# Designing a minibinder for a SpoU-type RNA methyltransferase

The target was a tRNA/rRNA methyltransferase SpoU type domain-containing protein from Bacteria candidate phyla.

Target sequence: MSERVILVLHNIRSVYNVGSIFRTADAAGVEKVYLCGYTPAPLDRFGAPRKDLAKVALGAEKTIPWVQVKTLASAIKQLKKENYLVAAVEQDKNSTPLFSYKPPKKLALVLGNEVRGLSKSSLKLCDVVLEIPMRGHKESLNVSVAAGIAMFALNA

Starting minibinder: DKEYKKKLKIILKAYKKKLKKAKKTVKKMKKNGDKDAELKDKIIEELEEIIDPLNEILEDVDDEDLKEEIYSYLEFAMEIVEELNQ

All structures and binding changes described here came from computer predictions, and none was measured.

## Helices 2 and 3 against the target's Arg13, Tyr38 and Lys70

The E68Y+L74E+Q86D substitutions compromised predicted affinity for the target. In the starting design, Glu68 on helix 3 formed a salt bridge with the target's Arg13, Leu74 rested against its Tyr38, and the terminal Gln86 hydrogen-bonded to its Ser121. The variant could not be placed reliably on the target, so its contacts were unknown. Removing the charge opposite an arginine or putting an acid against an aromatic ring could each have contributed.

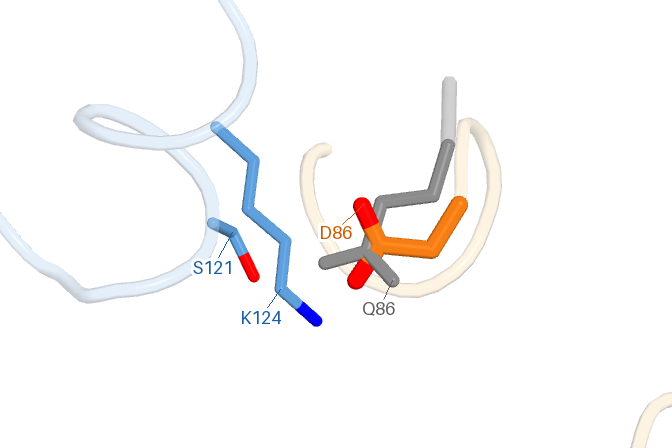
Q86D near the target's Ser121 and Lys124, with the variant laid onto the earlier design's pose; the old side chain is gray, the new one orange and the target's residues blue. Only one of the repeated predictions is pictured each time, with dashes for its possible hydrogen bonds; only those that persist from model to model count as bonds in the text.

When the binder took on L74M+E75Y+E82Y, its predicted engagement was severely impaired, and again no dependable complex emerged. Besides altering Leu74, this variant replaced two well-connected acids on helix 3. Glu75 had formed salt bridges with the target's Arg13 and Arg116 and hydrogen bonds with Tyr38 and Asn113, while Glu82 had hydrogen-bonded to the target's Ser119 and Ser122. Bulky, neutral tyrosines probably could not reproduce that network.

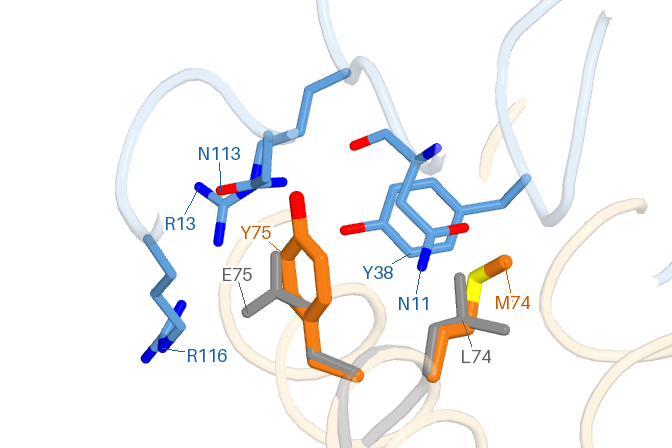
E75Y and L74M, laid onto the earlier design's pose, near the target's Arg13, Tyr38, Asn113 and Arg116.

With E48P+D52E+Y71R applied, modelled binding was greatly reduced and the binder's position became uncertain. On helix 2, Glu48 had grazed the target's Lys70 and Asp52 had paired with its charge. On helix 3, Tyr71 had lain against the target's Arg13 and Tyr38 and hydrogen-bonded to the Arg13 backbone. Proline tends to disrupt helices, and arginine would bring a positive charge up to Arg13, so there was more than one plausible cause.

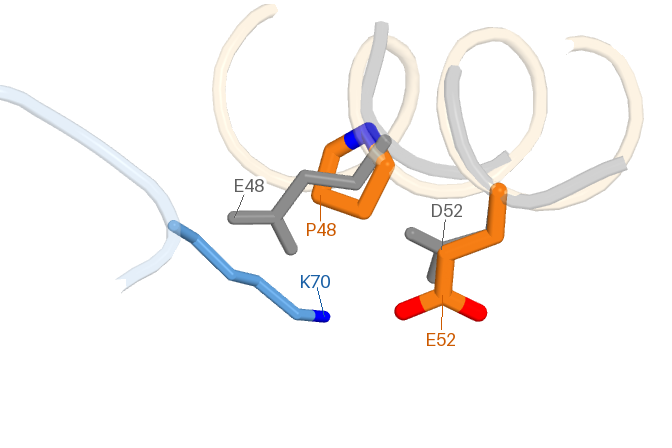
D52E and E48P, laid onto the earlier design's pose, beside the target's Lys70.

## Helix 3 near the target's His10 and Ser122

The M78H variant showed far better predicted binding and became the working design. Met78, on helix 3, had only brushed the target's His10, Asn11, Gly37 and Lys70, whereas His78 settled against His10 and Gly37. Nearby, the binder's Glu79 reached the target's Ser119, Val81 met Thr71, and Glu82 gained a hydrogen bond to Ser121, although helix 2 gave up some contact with Tyr38 and Arg45. A flat, polar ring apparently suited this partly polar patch better than a flexible methionine, and may have seated the end of helix 3 more closely.

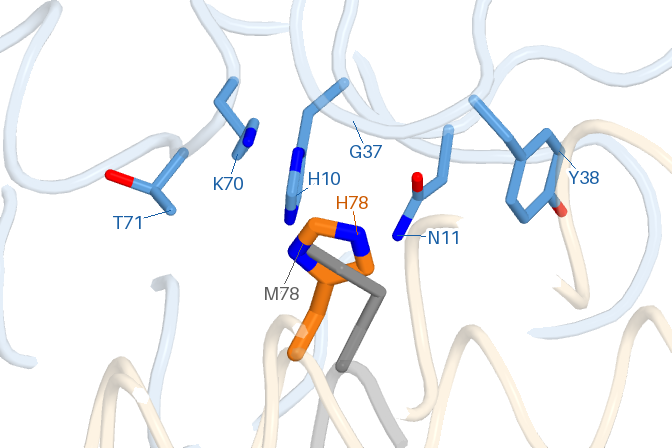
M78H among the target's His10, Asn11, Gly37, Tyr38, Lys70 and Thr71.

The E82D substitution left predicted affinity about the same and was not kept at this point. The binder's Glu82 had hydrogen-bonded to the target's His10, Ser119, Ser121 and Ser122. The shorter Asp82 retained only the bond to Ser122, but still nestled against Ser121, Ser122 and Leu125. This suggested that the longer reach of glutamate was dispensable.

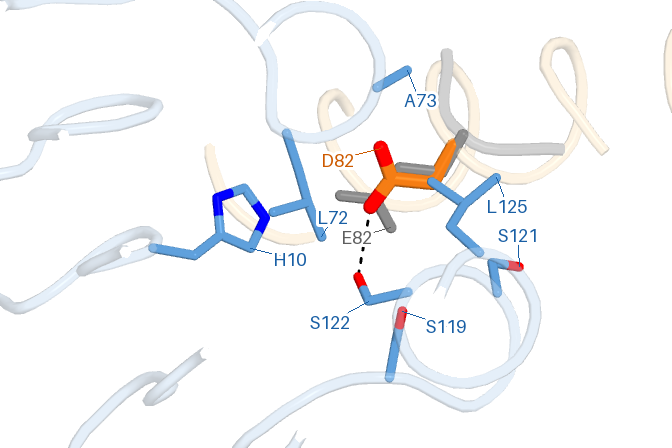
E82D with the target's His10, Ser119, Ser121, Ser122 and Leu125.

## Around the target's Tyr38 and Ser121

Once the binder took on N55K, its expected engagement was badly impaired. Asn55, on helix 2, had scarcely reached the target's Tyr38, and Lys55 lay against it. However, the binder's Asp52 lost its salt bridge to the target's Lys70, with Glu48 forming one instead, and His78 traded its contact with His10 for one with Tyr38. The long, positive side chain may have unsettled its neighbours, so a new local contact came with a poorer interface overall.

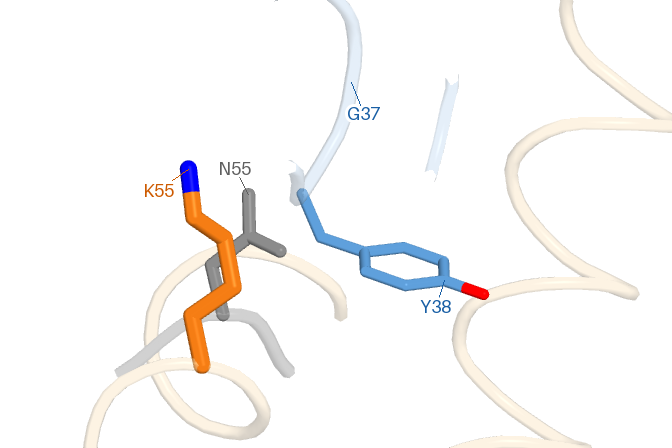
N55K beside the target's Gly37 and Tyr38.

With L74S+E82D+Q86N applied, predicted binding was enhanced, and this variant became the working design, with His78 retained. Ser74 still touched the target's Tyr38, and Asp82 made the contacts it had made when tried alone. Asn86, like glutamine before it, hydrogen-bonded to the target's Ser121 backbone and leaned on Lys124. Elsewhere, the binder's Asn55 regained Tyr38, His78 reached Thr71, and Glu79 formed a backbone hydrogen bond with Ser121. Shorter side chains may have allowed a closer fit. E82D alone had been neutral, so the gain presumably involved one of the other substitutions or the combination.

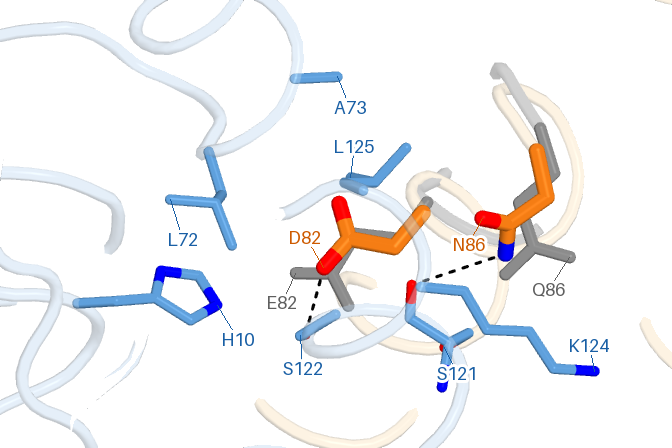
E82D and Q86N near the target's Ser121, Ser122, Lys124 and Leu125.

The E83K variant showed essentially unchanged binding in the prediction and was set aside. Near the end of helix 3, glutamate and lysine alike only skimmed the target's Ser121. The binder's Glu79 and Asn86 lost their hydrogen bonds to that serine, while Glu56 gained a backbone hydrogen bond with the target's Arg45. Position 83 seemed peripheral enough to tolerate a charge reversal.

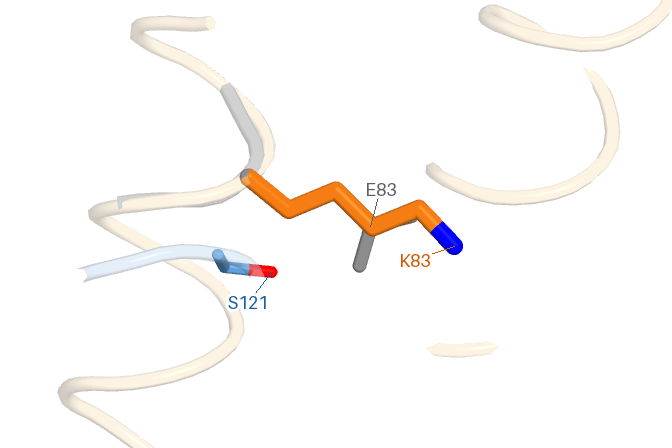
E83K next to the target's Ser121.

The A14K+E83K+N85H substitutions also spared predicted affinity and were not adopted. Position 14, on helix 1, had no lasting contact with the target before or after. His85 sat against the target's Ala73 as Asn85 had, and Lys83 stayed at the fringe. The same hydrogen bonds to Ser121 disappeared, again with little consequence, suggesting that they contributed little.

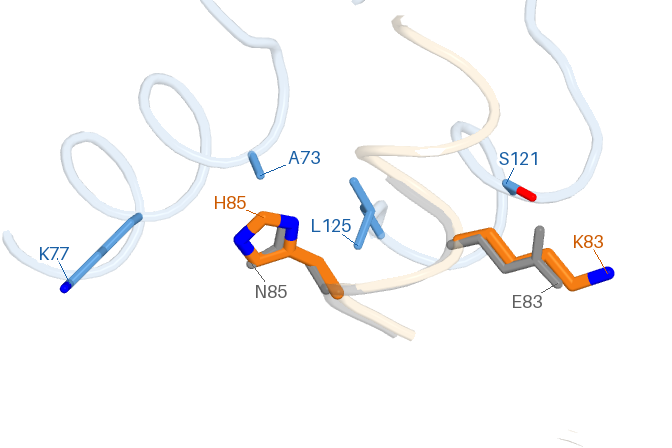
N85H and E83K near the target's Ala73, Lys77, Ser121 and Leu125.

## Helix 2 and the middle of helix 3

When the binder took on P53T, its modelled engagement was preserved, and the working design stayed as it was. Neither proline nor threonine at this helix 2 position made steady contact with the target, though the binder's Glu59 gained a contact with the target's Arg45. Removing a proline can steady a helix, but any such effect brought no clear benefit here.

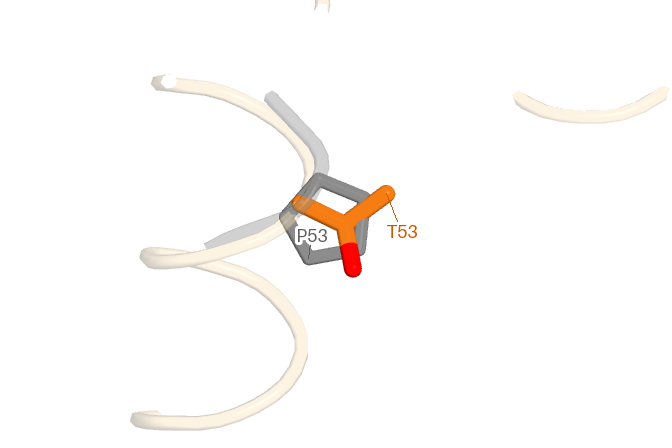
P53T, with no target residue close enough to be drawn.

With E68Q+E75I+E83V applied, predicted binding fell sharply, leaving no trustworthy model of the complex. The binder's Glu68 and Glu75 had both paired with the target's Arg13, and Glu75 with Arg116 too. Glutamine and isoleucine cannot form salt bridges, and isoleucine offers no side-chain hydrogen bonds either. Since position 83 had tolerated lysine, these two changes were the likelier causes.

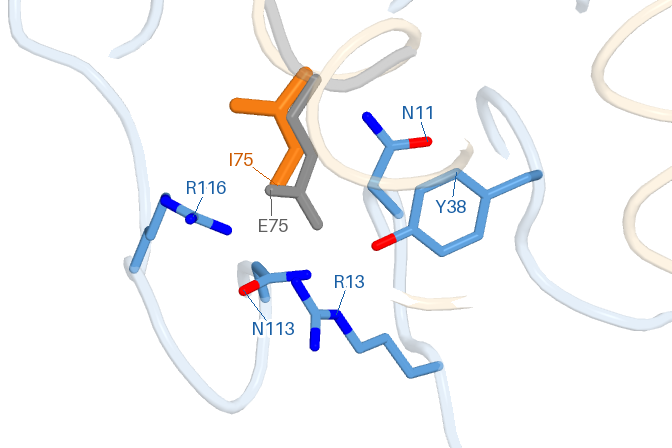
E75I, laid onto the earlier design's pose, among the target's Arg13, Tyr38, Asn113 and Arg116.

The K40I+H78N+N86Q variant showed poorer predicted binding. Position 40, on helix 2, stayed clear of the target, and Gln86 made the same contacts as Asn86. Asn78 still touched the target's His10 but no longer Thr71, and the binder's Glu79 lost its backbone hydrogen bond to Ser121. New contacts from helix 2 to the target's Thr71 and Gly37 evidently did not compensate. Asparagine may have filled the site less well than histidine, in keeping with M78H, though it was not tested alone.

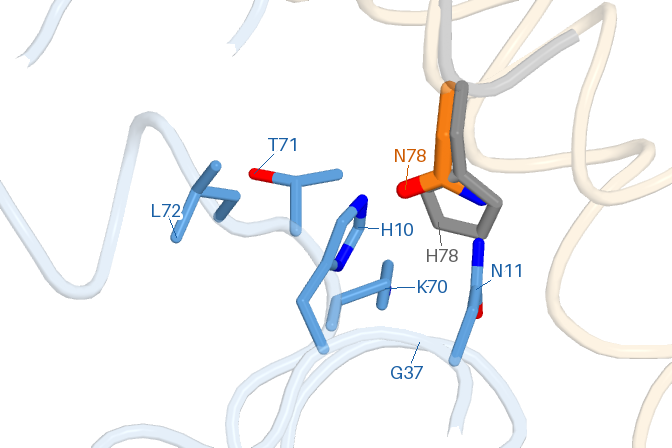
H78N near the target's His10, Gly37, Lys70 and Thr71.

The N55H+E59D+E75Q substitutions heavily compromised computed affinity. On helix 2, His55 kept the contact with the target's Tyr38, and Asp59 kept the salt bridge to Arg50. The visible loss was on helix 3, where Gln75 still hydrogen-bonded to Tyr38 but lacked the salt bridges to Arg13 and Arg116 and the hydrogen bond to Asn113. Because glutamine is nearly the same shape as glutamate, this pointed to the importance of the charge. A larger residue at position 55 could also have hurt, as lysine had.

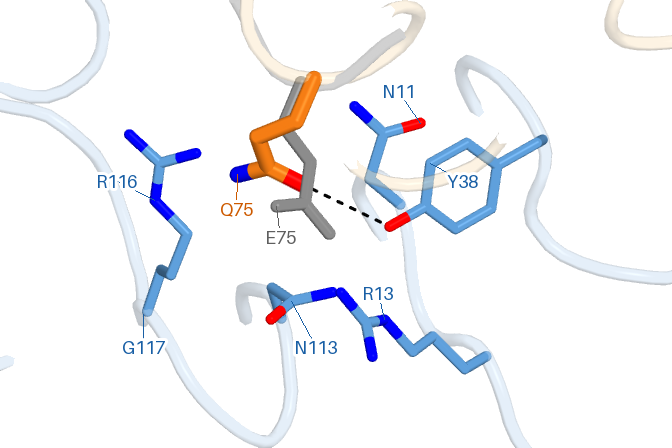
E75Q among the target's Arg13, Tyr38, Asn113 and Arg116.

## The binder's charged positions

When the binder took on D52G+E59K+E75F, its predicted engagement was drastically impaired, and its placement could not be established. Asp52 had paired with the target's Lys70, Glu59 with Arg50, and Glu75 with Arg13 and Arg116. None of the replacements could keep those salt bridges. Lys59 might also have repelled Arg50, and glycine might have loosened helix 2.

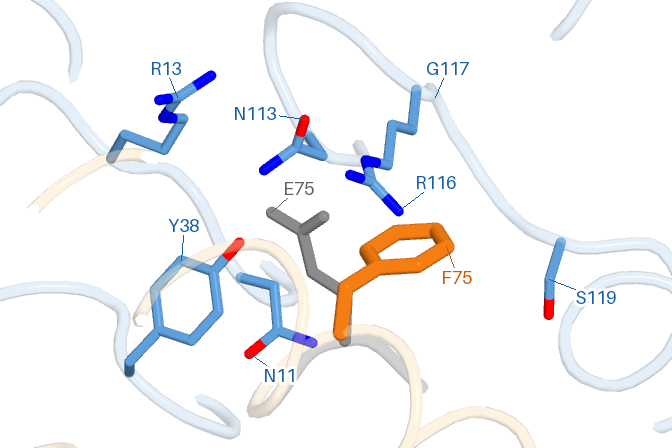
E75F near the target's Arg13, Tyr38, Asn113 and Arg116.

With I11T+E64K+E83K applied, modelled binding was greatly reduced, with no credible bound arrangement. The contacts did not explain this: the binder's Ile11 and Glu64 had no steady partners on the target, and E83K alone had been neutral. Threonine in helix 1 may have weakened the binder's core, or the added positive charge may have been unwelcome near a basic surface.

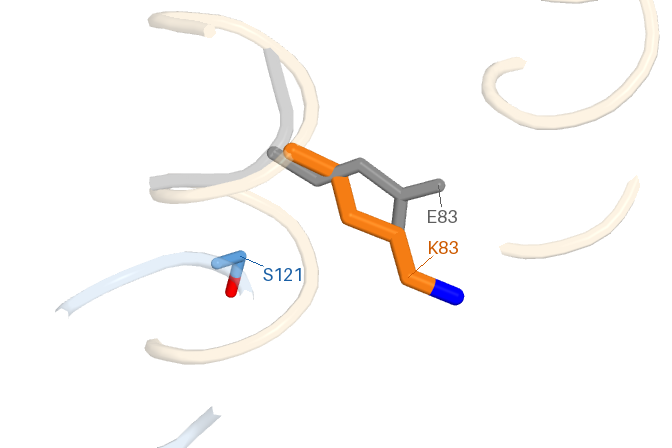
E83K, laid onto the earlier design's pose, beside the target's Ser121.

The E48K+D52E+E83A variant showed much poorer predicted binding. The binder's Glu48 and Asp52 had both formed salt bridges with the target's Lys70. Lys48 made no steady contact, and Glu52 touched Lys70 without pairing with its charge. Ala83 remained peripheral, and the binder's Glu79 lost its backbone hydrogen bond to Ser121. Leaving Lys70 without an acidic partner was the most plausible explanation.

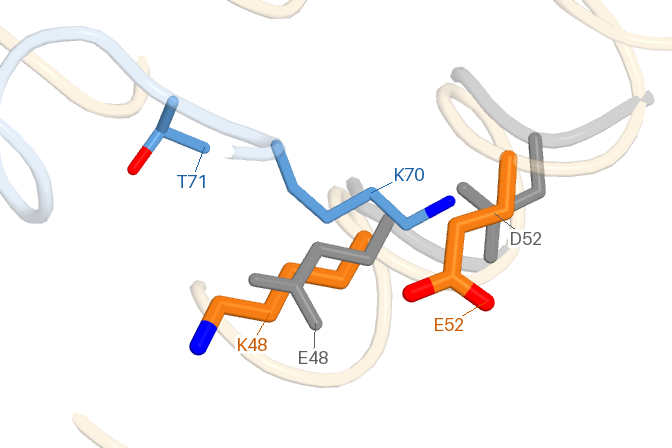
E48K and D52E near the target's Lys70 and Thr71.

## What this target wants

The best design overall carried L74S+M78H+E82D+Q86N. It had a confidently modelled interface and was predicted to bind far better than the starting design.

Final minibinder: DKEYKKKLKIILKAYKKKLKKAKKTVKKMKKNGDKDAELKDKIIEELEEIIDPLNEILEDVDDEDLKEEIYSYSEFAHEIVDELNN

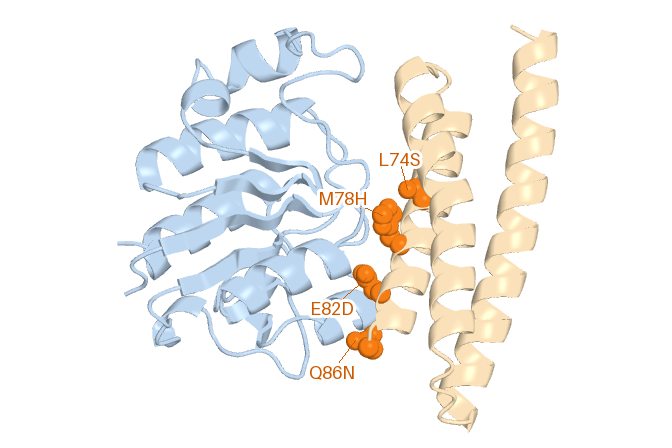
The whole final complex, with the target in pale blue, the binder in pale orange and the side chains that differ from the start as orange spheres.

The predictions favored a binder that met the target's basic residues with acids. Glu75 appeared central, linking the target's Arg13, Arg116, Tyr38 and Asn113. Every variant that replaced it fared far worse, although each carried other substitutions too. Around it, the binder's Glu68 paired with Arg13, Glu48 and Asp52 with Lys70, Glu59 with Arg50, and Asp60 with Arg45.

The best-supported single gain was histidine at binder position 78, against the target's His10. The favored design also surrounded the target's Tyr38 with Asn55, Leu58, Tyr71 and a small Ser74. It ended in short polar side chains, Asp82 and Asn86, along the target's Ser121 to Leu125, though glutamate served about equally well at 82. Binder positions 14, 53, 83 and 85 tolerated some change.

The predictions argued against lysine at position 55 and against neutralizing or reversing the acids that faced the target's arginines and Lys70. They also suggested care with residues away from the interface, which may still support the binder's fold or charge balance.